User: My target is a DUF4830 domain-containing protein from Paenibacillaceae, possibly a single domain of it.

Target sequence: MKKLRTIIIPLFLIFLLGCSDEEISDNSKKEYSKAEQFITDMGYLIISNEGIVSEYLLDKKLLTEMPYIQYWSVQSVDPIDYIGKEITTSKLIVKNHPLDNEKDNTKKQTLIFLLEADDEVIGGYSFPDFDELHMGWVYTIDGKTLEELTGEAFPNWSKEWNLKYK

Starting nanobody: EVQLVESGGRLVRTGGSLRLSCAASGFISSIIMIGWFRQAPGKEREVVAAILEAIPSEWHADSVKGRFTISRDNAKNTVYLQMNSLKPEDTAVYYCAADVPSPYYDESNIYWGQGTQVTVSS

Backbone model:
Amino acid sequence: MKKLRTIIIPLFLIFLLGCSDEEISDNSKKEYSKAEQFITDMGYLIISNEGIVSEYLLDKKLLTEMPYIQYWSVQSVDPIDYIGKEITTSKLIVKNHPLDNEKDNTKKQTLIFLLEADDEVIGGYSFPDFDELHMGWVYTIDGKTLEELTGEAFPNWSKEWNLKYK
Amino acid sequence: EVQLVESGGRLVRTGGSLRLSCAASGFISSIIMIGWFRQAPGKEREVVAAILEAIPSEWHADSVKGRFTISRDNAKNTVYLQMNSLKPEDTAVYYCAADVPSPYYDESNIYWGQGTQVTVSS
């Protein structure tokens, strides 16, 4: 009576090692939300999705008030096209972002806030994920300052903005 | 253009509690940060807690985390500092402060209240 156990053991070990395909499949099967897909398409690594942190109906009055003036100041879209729409904001924490390397950003990660209207990502803003208190205006999604985006010094930008939306 | 008026500072015992209030008025729609600073005798003024408008977030210094809580009432344009488990080293003049954008984005333009004295006895 021949013992089949010795012949089967090598083949089962090979197939047991092959059964770790789930690690590869886990990475390939992950479904992203629209917000998450937008972030990964920009080349950022998602550390955490904090979900929706803000909802509001955009009106013209808000465009000259804090904090909304900051949010809309750094967009490529015209805020006028979104007046009367519900705006939701999703917060994510990312790596592989230019602001990871900001001075005093010891966590080397960045906060991104995505603006959504009509179930579409329409823009957003970013800020370094500082541990210490840092004052300042928000950045574009890709980490540019308001001055870098607009080519205007803040006083001139602020004057024109308030005239446009008052 | 921004006026800040603090109240609520007084003498309290070690382990006691106190709530400070800061009423904001004037051109308050331009504030990007509002918070509390303190200055102990012979020391430099230091930040205690702040609200960042656009993040949004509440920030607390490590020396006060778990003991102090910043909050606000938007209907009253008032910011609070709830101070619990007070220690003698918390003795200081407490100032409300608001940061308003400067002509240069890398410079702060801070408006200050007159201050309110907090004294924590042994």
């Amino acid at each position: 009576m021949k013992k089949l156990r010795t012949i089967i053991i090598p083949l089962f070990l090979i197939f047991l090692l092959g059964c770790s395909d789930e690690e590869i499949s886990d990475n390939s099967k992950k479904e992203y939300s629209k917000a998450e897909q937008f972030i990964t398409d920009m080349g950022y690594l998602i550390i955490s999705n904090e979900g929706i942190v803000s909802e509001y109906l955009l009106d013209k009055k808000l465009l000259t008030e804090m904090p909304y003036i900051q949010y809309w100041s750094v967009q490529s879209v015209d805020p006028i096209d979104y007046i009367g729409k519900e705006i939701t904001t999703s917060k994510l924490i990312v790596k592989n972002h230019p602001l990871d390397n900001e001075k005093d950003n010891t966590k080397k990660q960045t906060l991104i806030f995505l603006l959504e209207a009509d179930d579409e990502v329409i823009g957003g803003y970013s800020f370094p994920d500082f541990d210490e208190l840092h004052m300042g205006w928000v950045y574009t999604i890709d980490g540019k300052t308001l001055e870098e985006l607009t080519g205007e010094a803040f006083p001139n930008w602020s004057k024109e903005w308030n005239l446009k939306y008052k | 253009e921004v006026q800040l008026v603090e109240s609520g500072g007084r003498l309290v015992r070690t382990g006691g509690s106190l709530r400070l209030s800061c009423a904001a008025s004037g051109f308050i729609s331009s504030i990007i940060m509002i918070g509390w600073f303190r200055q102990a005798p012979g020391k430099e003024r230091e930040v205690v807690a702040a609200i960042l408008e656009a993040i949004p977030s509440e920030w607390h210094a490590d020396s006060v985390k778990g003991r102090f809580t910043i909050s606000r009432d938007n209907a009253k344009n008032t910011v609070y500092l709830q101070m619990n488990s007070l220690k003698p080293e918390d003795t200081a003049v407490y100032y409300c402060a608001a940061d308003v954008p400067s002509p240069y984005y890398d410079e702060s333009n801070i408006y200050w209240g007159q201050g309110t004295q907090v004294t924590v006895s042994s």

Where is the site?

Reply: The nanobody's CDR loops meet a largely hydrophobic surface, including target M66, Y71, F127, F154 and a loop bearing L133, M135 and W137. Numbering is sequential along each chain, with no antibody scheme. The structures are models, and every effect on binding is predicted from them, not measured.

User: What does P56F+P101Q do?

Reply: Binder P56 in CDR2 only grazes target Y71, while P101 in CDR3 rests on target W137 and F154. The pair is predicted to improve binding greatly and becomes the parent sequence, the baseline for further mutations. In a shifted pose, F56 meets target V53, S54, Y71 and F113, and Q101 meets target M66 and F154. Burying the ring probably helps, though this candidate cannot separate the mutations.

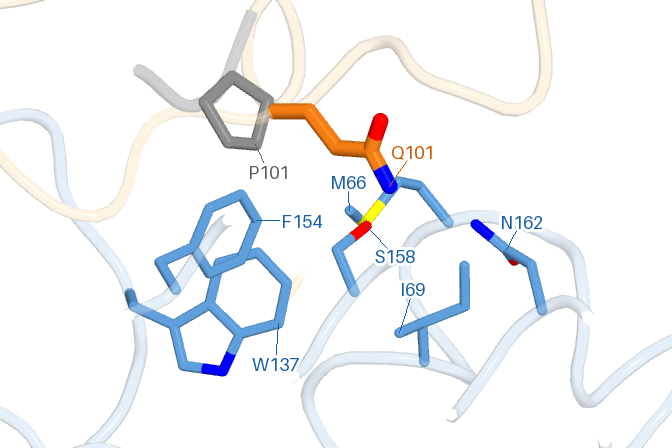
P101Q near target M66, W137 and F154, with the old side chain gray, the new orange and target residues blue. Each close-up shows one of several predicted models, with close polar atoms joined by dashes; a bond that most other predictions lack is treated as absent in the text.

User: And L52N+Q101E+S102H?

Reply: L52 contacts target L133, Q101 contacts target M66 and F154, and S102 skims target G136. Predicted binding is weaker, so the parent sequence stays. The pose moves and H102 reaches target F154, but N52 and E101 hardly engage, perhaps being too polar for these greasy neighbors.

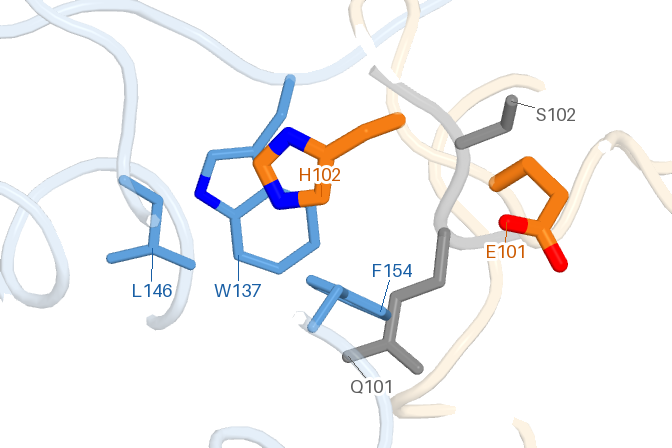
Q101E and S102H near target W137, L146 and F154, with the old binder overlaid on the new pose.

User: How about M33A+A54V+D106Y?

Reply: M33 lies against target M135, A54 touches target Q70 and makes a backbone hydrogen bond to Y125, and D106 has no steady partner. This candidate is predicted to be beneficial and becomes the parent sequence. As the pose adjusts, A33 keeps its contact, V54 bonds to target Y71 instead, and Y106 meets target W137 and F154. That aromatic packing is a plausible contributor.

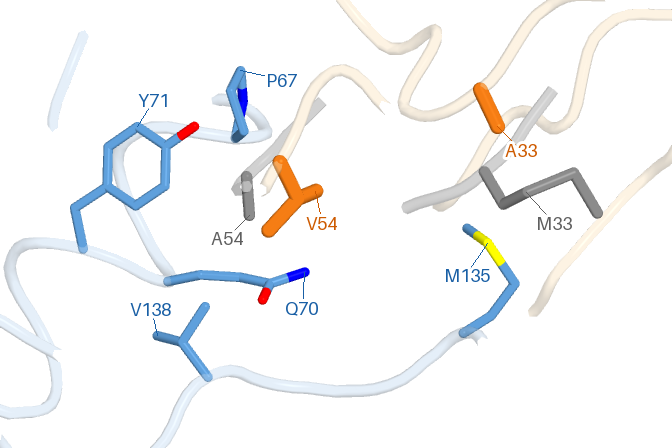
A54V and M33A with target Q70, Y71 and M135.

User: What about I32V alone?

Reply: I32 in CDR1 sits against target M66 and M135. Trimming it is predicted to improve binding, and V32 joins the parent sequence. It keeps both partners, while binder Y106 now also reaches target M66. The smaller side chain may let the loops settle closer.

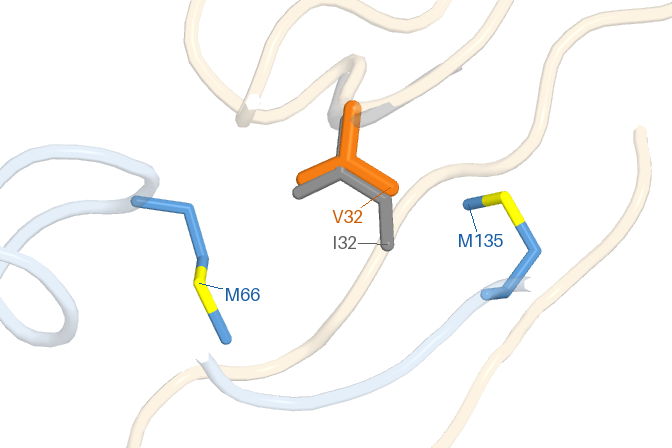
I32V beside target M66 and M135.

User: What happens with W59D+Y104N?

Reply: W59 hydrogen-bonds to the target's D131 backbone and touches E132 and L133. Y104 lies along target K159 and N162, its backbone bonded to S158. The pair is predicted to be strongly deleterious. The binder cannot be placed reliably, so the cost of losing two large rings is only an inference.

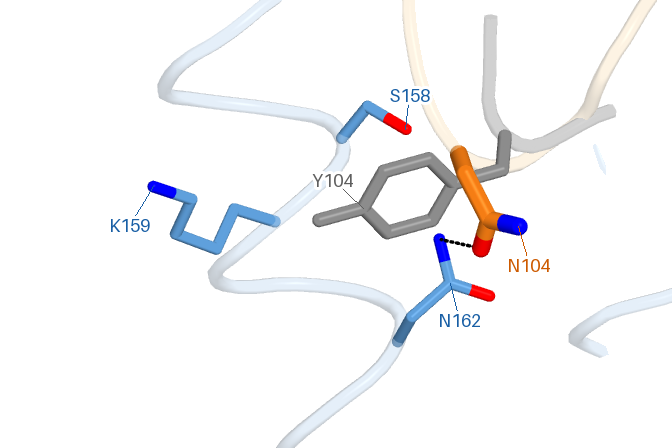
Y104N with target S158, K159 and N162.

User: And the reversion F56P?

Reply: F56 contacts target V53, S54, Y71 and F113, with a backbone bond to K91. Predicted binding is far weaker. The pose shifts, P56 merely brushes target Y71, and binder I55 loses target K91 and L111. This isolates position 56: proline lacks both the aromatic ring and a backbone NH, and either could matter.

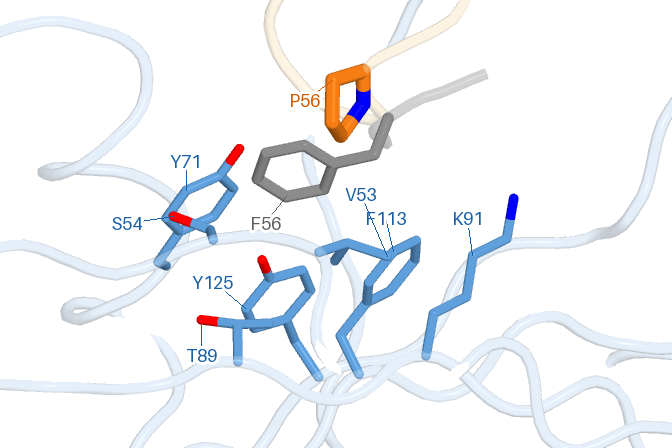
F56P among target V53, S54, Y71, K91 and F113.

User: How does P103V+Y106I fare?

Reply: P103 touches target T64, M66 and I69. Y106 contacts target M66, W137 and F154 and hydrogen-bonds to the W137 backbone. The mutations are predicted to impair binding. V103 meets target E65 and I69 and gains a backbone bond to S158 as binder Y104 loses one. I106 retains only target F154, suggesting that isoleucine cannot match tyrosine's reach or hydroxyl.

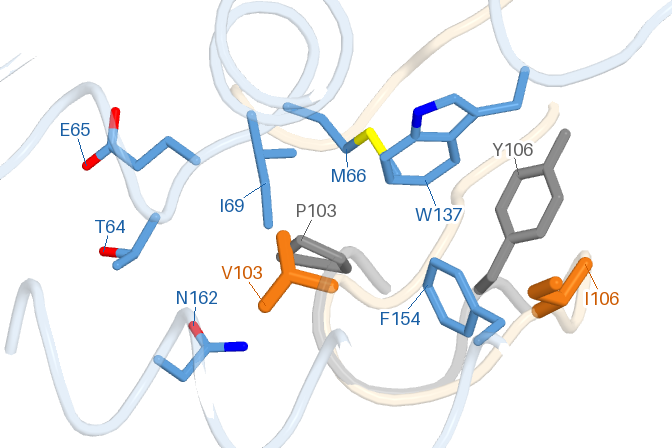
P103V and Y106I with target M66, I69, W137 and F154.

User: What of L52I+D99N+S102A?

Reply: L52 rests on target L133, while D99 and S102 graze target M135 and M66, respectively. This candidate is predicted to be strongly deleterious. I52 adds target M135, and N99 and A102 stay marginal. However, binder P103 and Y106 lose target M66, and Y106 its hydrogen bond, so the mutations may disturb CDR3 indirectly.

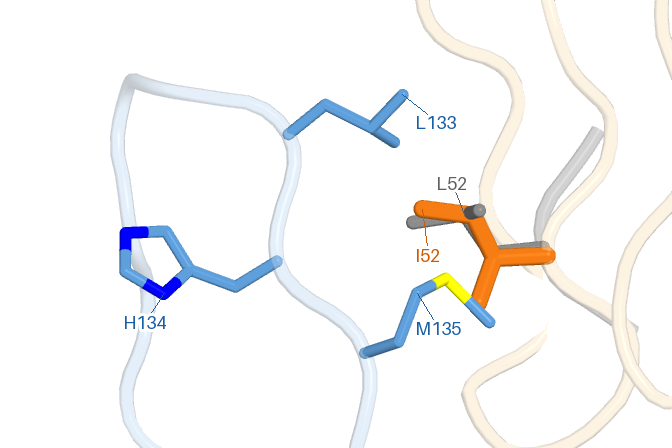
L52I beside target L133, H134 and M135.

User: And Y106P by itself?

Reply: Y106 bridges target M66, W137 and F154. With proline there, predicted binding is much weaker. The pose changes, P106 keeps only target F154, and binder P103 leaves target M66. Losing the ring and hydroxyl probably hurts, and proline may also distort the loop.

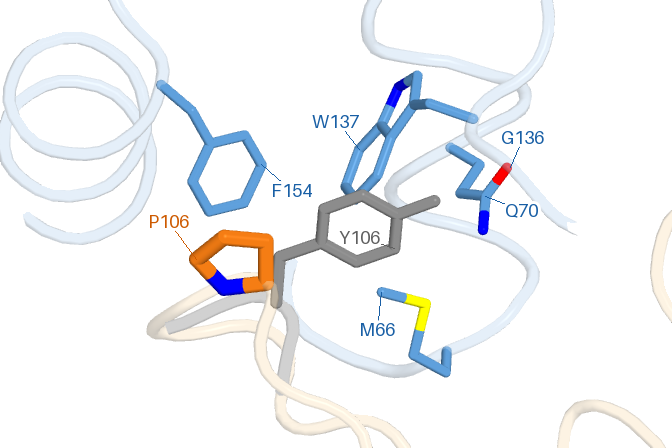
Y106P with target M66, W137 and F154.

User: What does S30T+L52V+I55M do?

Reply: S30 skims target M66, L52 contacts target L133, and I55 nestles against target L111, F113 and F127. The set is predicted to impair binding severely. T30 has no steady partner, V52 switches to target M135, and M55 loses target L111. Binder V54 and S57 also lose hydrogen bonds, hinting that CDR2 needs particular shapes as well as hydrophobicity.

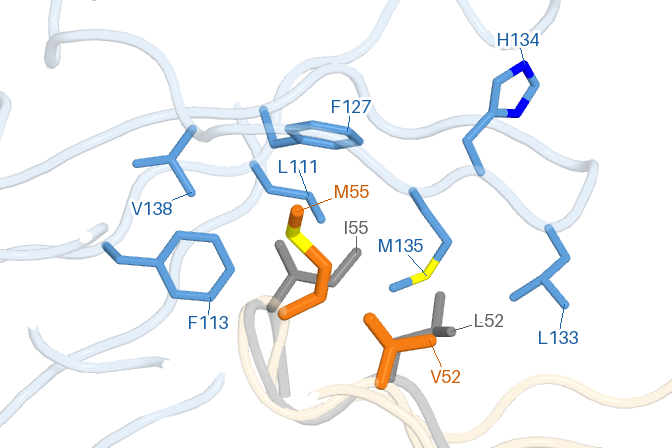
I55M and L52V with target L111, F113, F127, L133 and M135.

User: How about V32I+V54I+Y106D?

Reply: V32 touches target M66 and M135, V54's backbone bonds to target Y71, and Y106 spans target M66, W137 and F154. Predicted binding is far weaker. I32 keeps its partners and I54 adds target P67 and Q70, but D106 holds only target F154. A carboxylate likely suits this aromatic patch poorly, and I32 undoes an earlier gain.

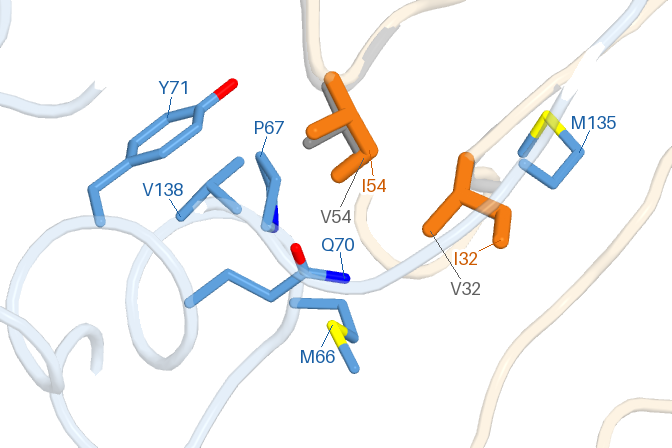
V54I and V32I with target M66, P67, Q70, Y71 and M135.

User: And V32I+P103L+Y106S?

Reply: All three original residues contact target M66, with P103 also on target T64 and I69, and Y106 on target W137 and F154. The combination is predicted to be highly deleterious. I32's contacts are unchanged, L103 keeps target I69 and bonds to S158, and S106 makes no steady contact. Serine is probably too small to cover the patch.

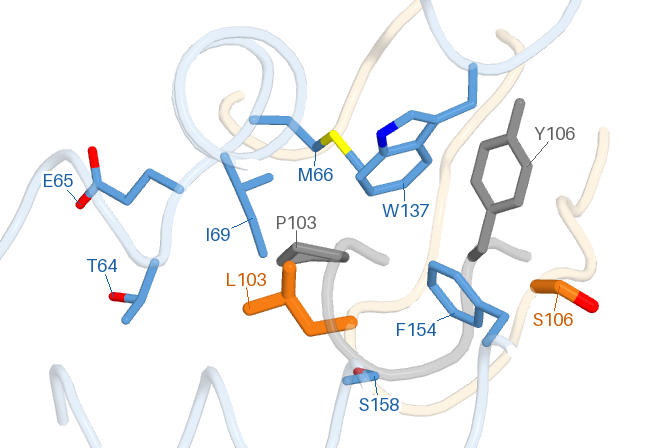
P103L and Y106S with target M66, I69, W137, F154 and S158.

User: What happens with I55V+Y105S?

Reply: I55 contacts target L111, F113 and F127, with a backbone bond to K91, while Y105 just brushes target F154. This pair is predicted to impair binding. V55 loses target L111 and the K91 bond, and S105 remains peripheral. Valine may be too short, although Y105S could contribute.

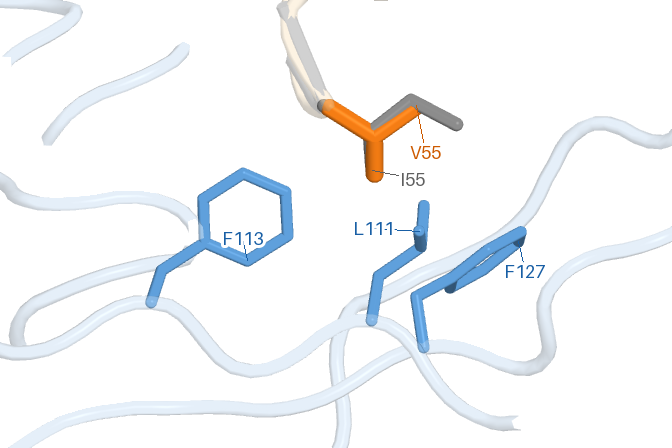
I55V against target L111, F113 and F127.

User: What about S30F?

Reply: S30 in CDR1 scarcely reaches target M66. The mutation is predicted to be strongly deleterious. F30 lies against target E65 and M66, but binder P103 and Y106 lose that methionine, and Y104 its bond to target S158. The ring appears to crowd CDR3 out.

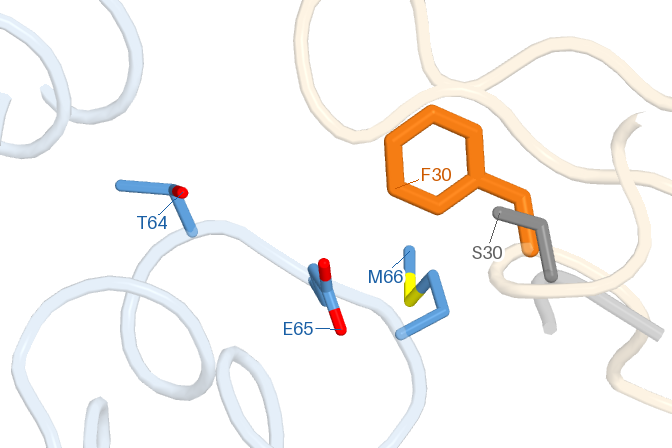
S30F beside target T64, E65 and M66.

User: How does A33G+Y104R fare?

Reply: A33 touches target M135, and Y104 engages target S158, K159 and N162 on a helix. Predicted binding is much weaker. G33 nearly loses contact, R104 only grazes target W137, and binder Y106 lets go of target M66 and W137. Arginine may be unwelcome beside the target's positive K159, while glycine removes a packing methyl.

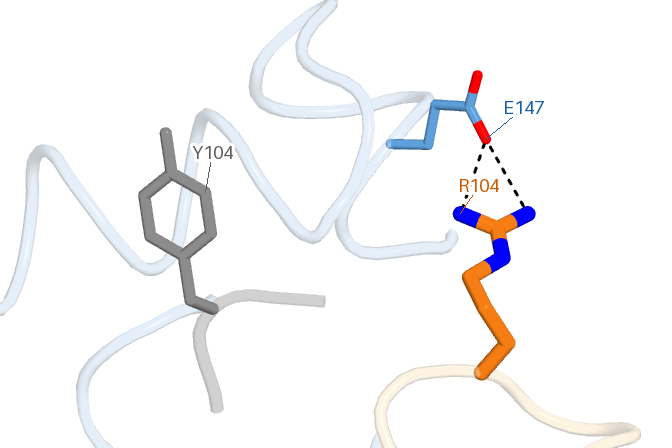
Y104R near target E147, with the old binder overlaid on the new pose.

User: And E53M+Y106I?

Reply: Binder E53 skims target Y71, and Y106 contacts target M66, W137 and F154. This candidate is predicted to be deleterious. M53 stays marginal, while I106 keeps both target aromatics but loses M66 and the hydrogen bond. Both isoleucine candidates suffer less than those placing proline, aspartate or serine here, so hydrophobic bulk may partly substitute.

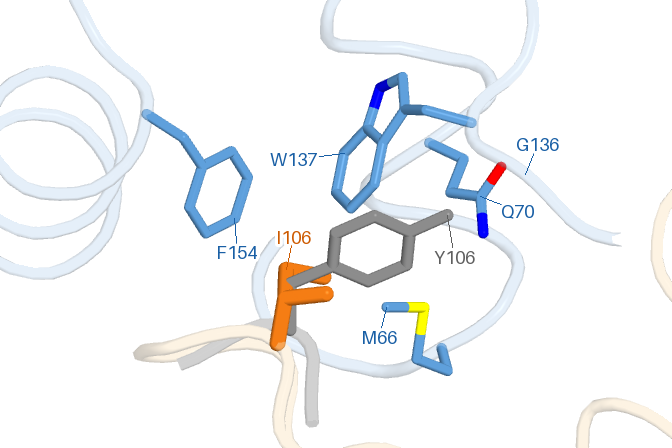
Y106I with target M66, W137 and F154.

User: What does A50R+E53D+S102I do?

Reply: The original residues lightly touch target L133, Y71 and M66, respectively. The mutations are predicted to impair binding greatly. D53 remains peripheral and I102 has no steady partner. R50 meets target L133 while binder V47 loses it, so arginine may crowd that spot, but the contacts do not settle the cause.

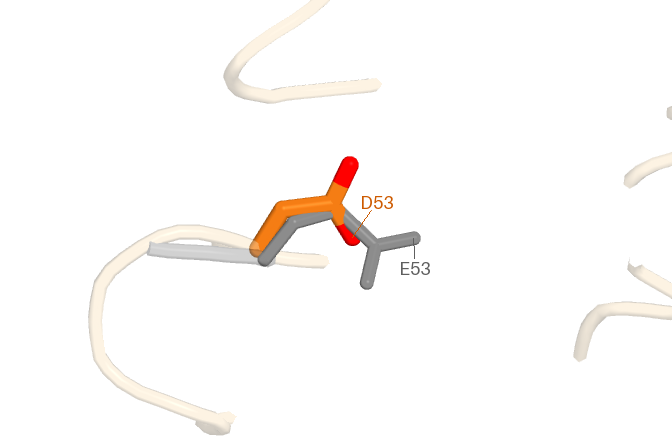
E53D, with no target residue near enough to draw.

User: How about I55F+S57W+P103T?

Reply: I55 fits against target L111, F113 and F127, S57 hydrogen-bonds to target K91, and P103 rests on target T64, M66 and I69. Predicted binding is far weaker, and no dependable pose emerges. Two added rings might overfill the space around CDR2, though no contacts are available to confirm it.

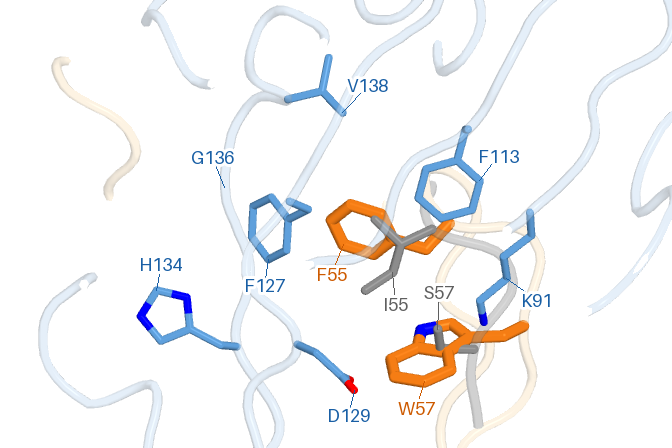
I55F and S57W with target K91, F113 and F127.

User: Which design is best overall, and what does this target want?

Reply: The best carries I32V+M33A+A54V+P56F+P101Q+D106Y, with a confidently modeled interface and far stronger predicted binding than the start.

Final sequence: EVQLVESGGRLVRTGGSLRLSCAASGFISSIVAIGWFRQAPGKEREVVAAILEVIFSEWHADSVKGRFTISRDNAKNTVYLQMNSLKPEDTAVYYCAADVQSPYYYESNIYWGQGTQVTVSS

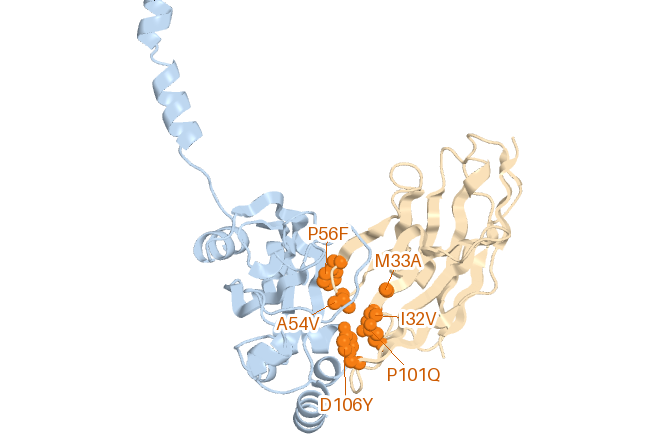
The final complex, with the target pale blue, the binder pale orange and side chains that differ from the start as orange spheres.

The predictions favor two aromatic anchors on the binder, each supported by a single mutation: F56 against target V53, S54, Y71 and F113, and Y106 across target M66, W137 and F154, with a hydrogen bond to the W137 backbone. They also prefer valine to isoleucine at 32, and serine to phenylalanine at 30.

With less certainty, since these changed only in combinations, they favor keeping I55 on the target's hydrophobic strands, L52 and W59 around target L133, P103 beside target M66, and Y104 along the helix bearing target K159. They disfavor proline at either anchor, short polar replacements for interface aromatics, and added bulk that gains a contact by displacing its neighbors.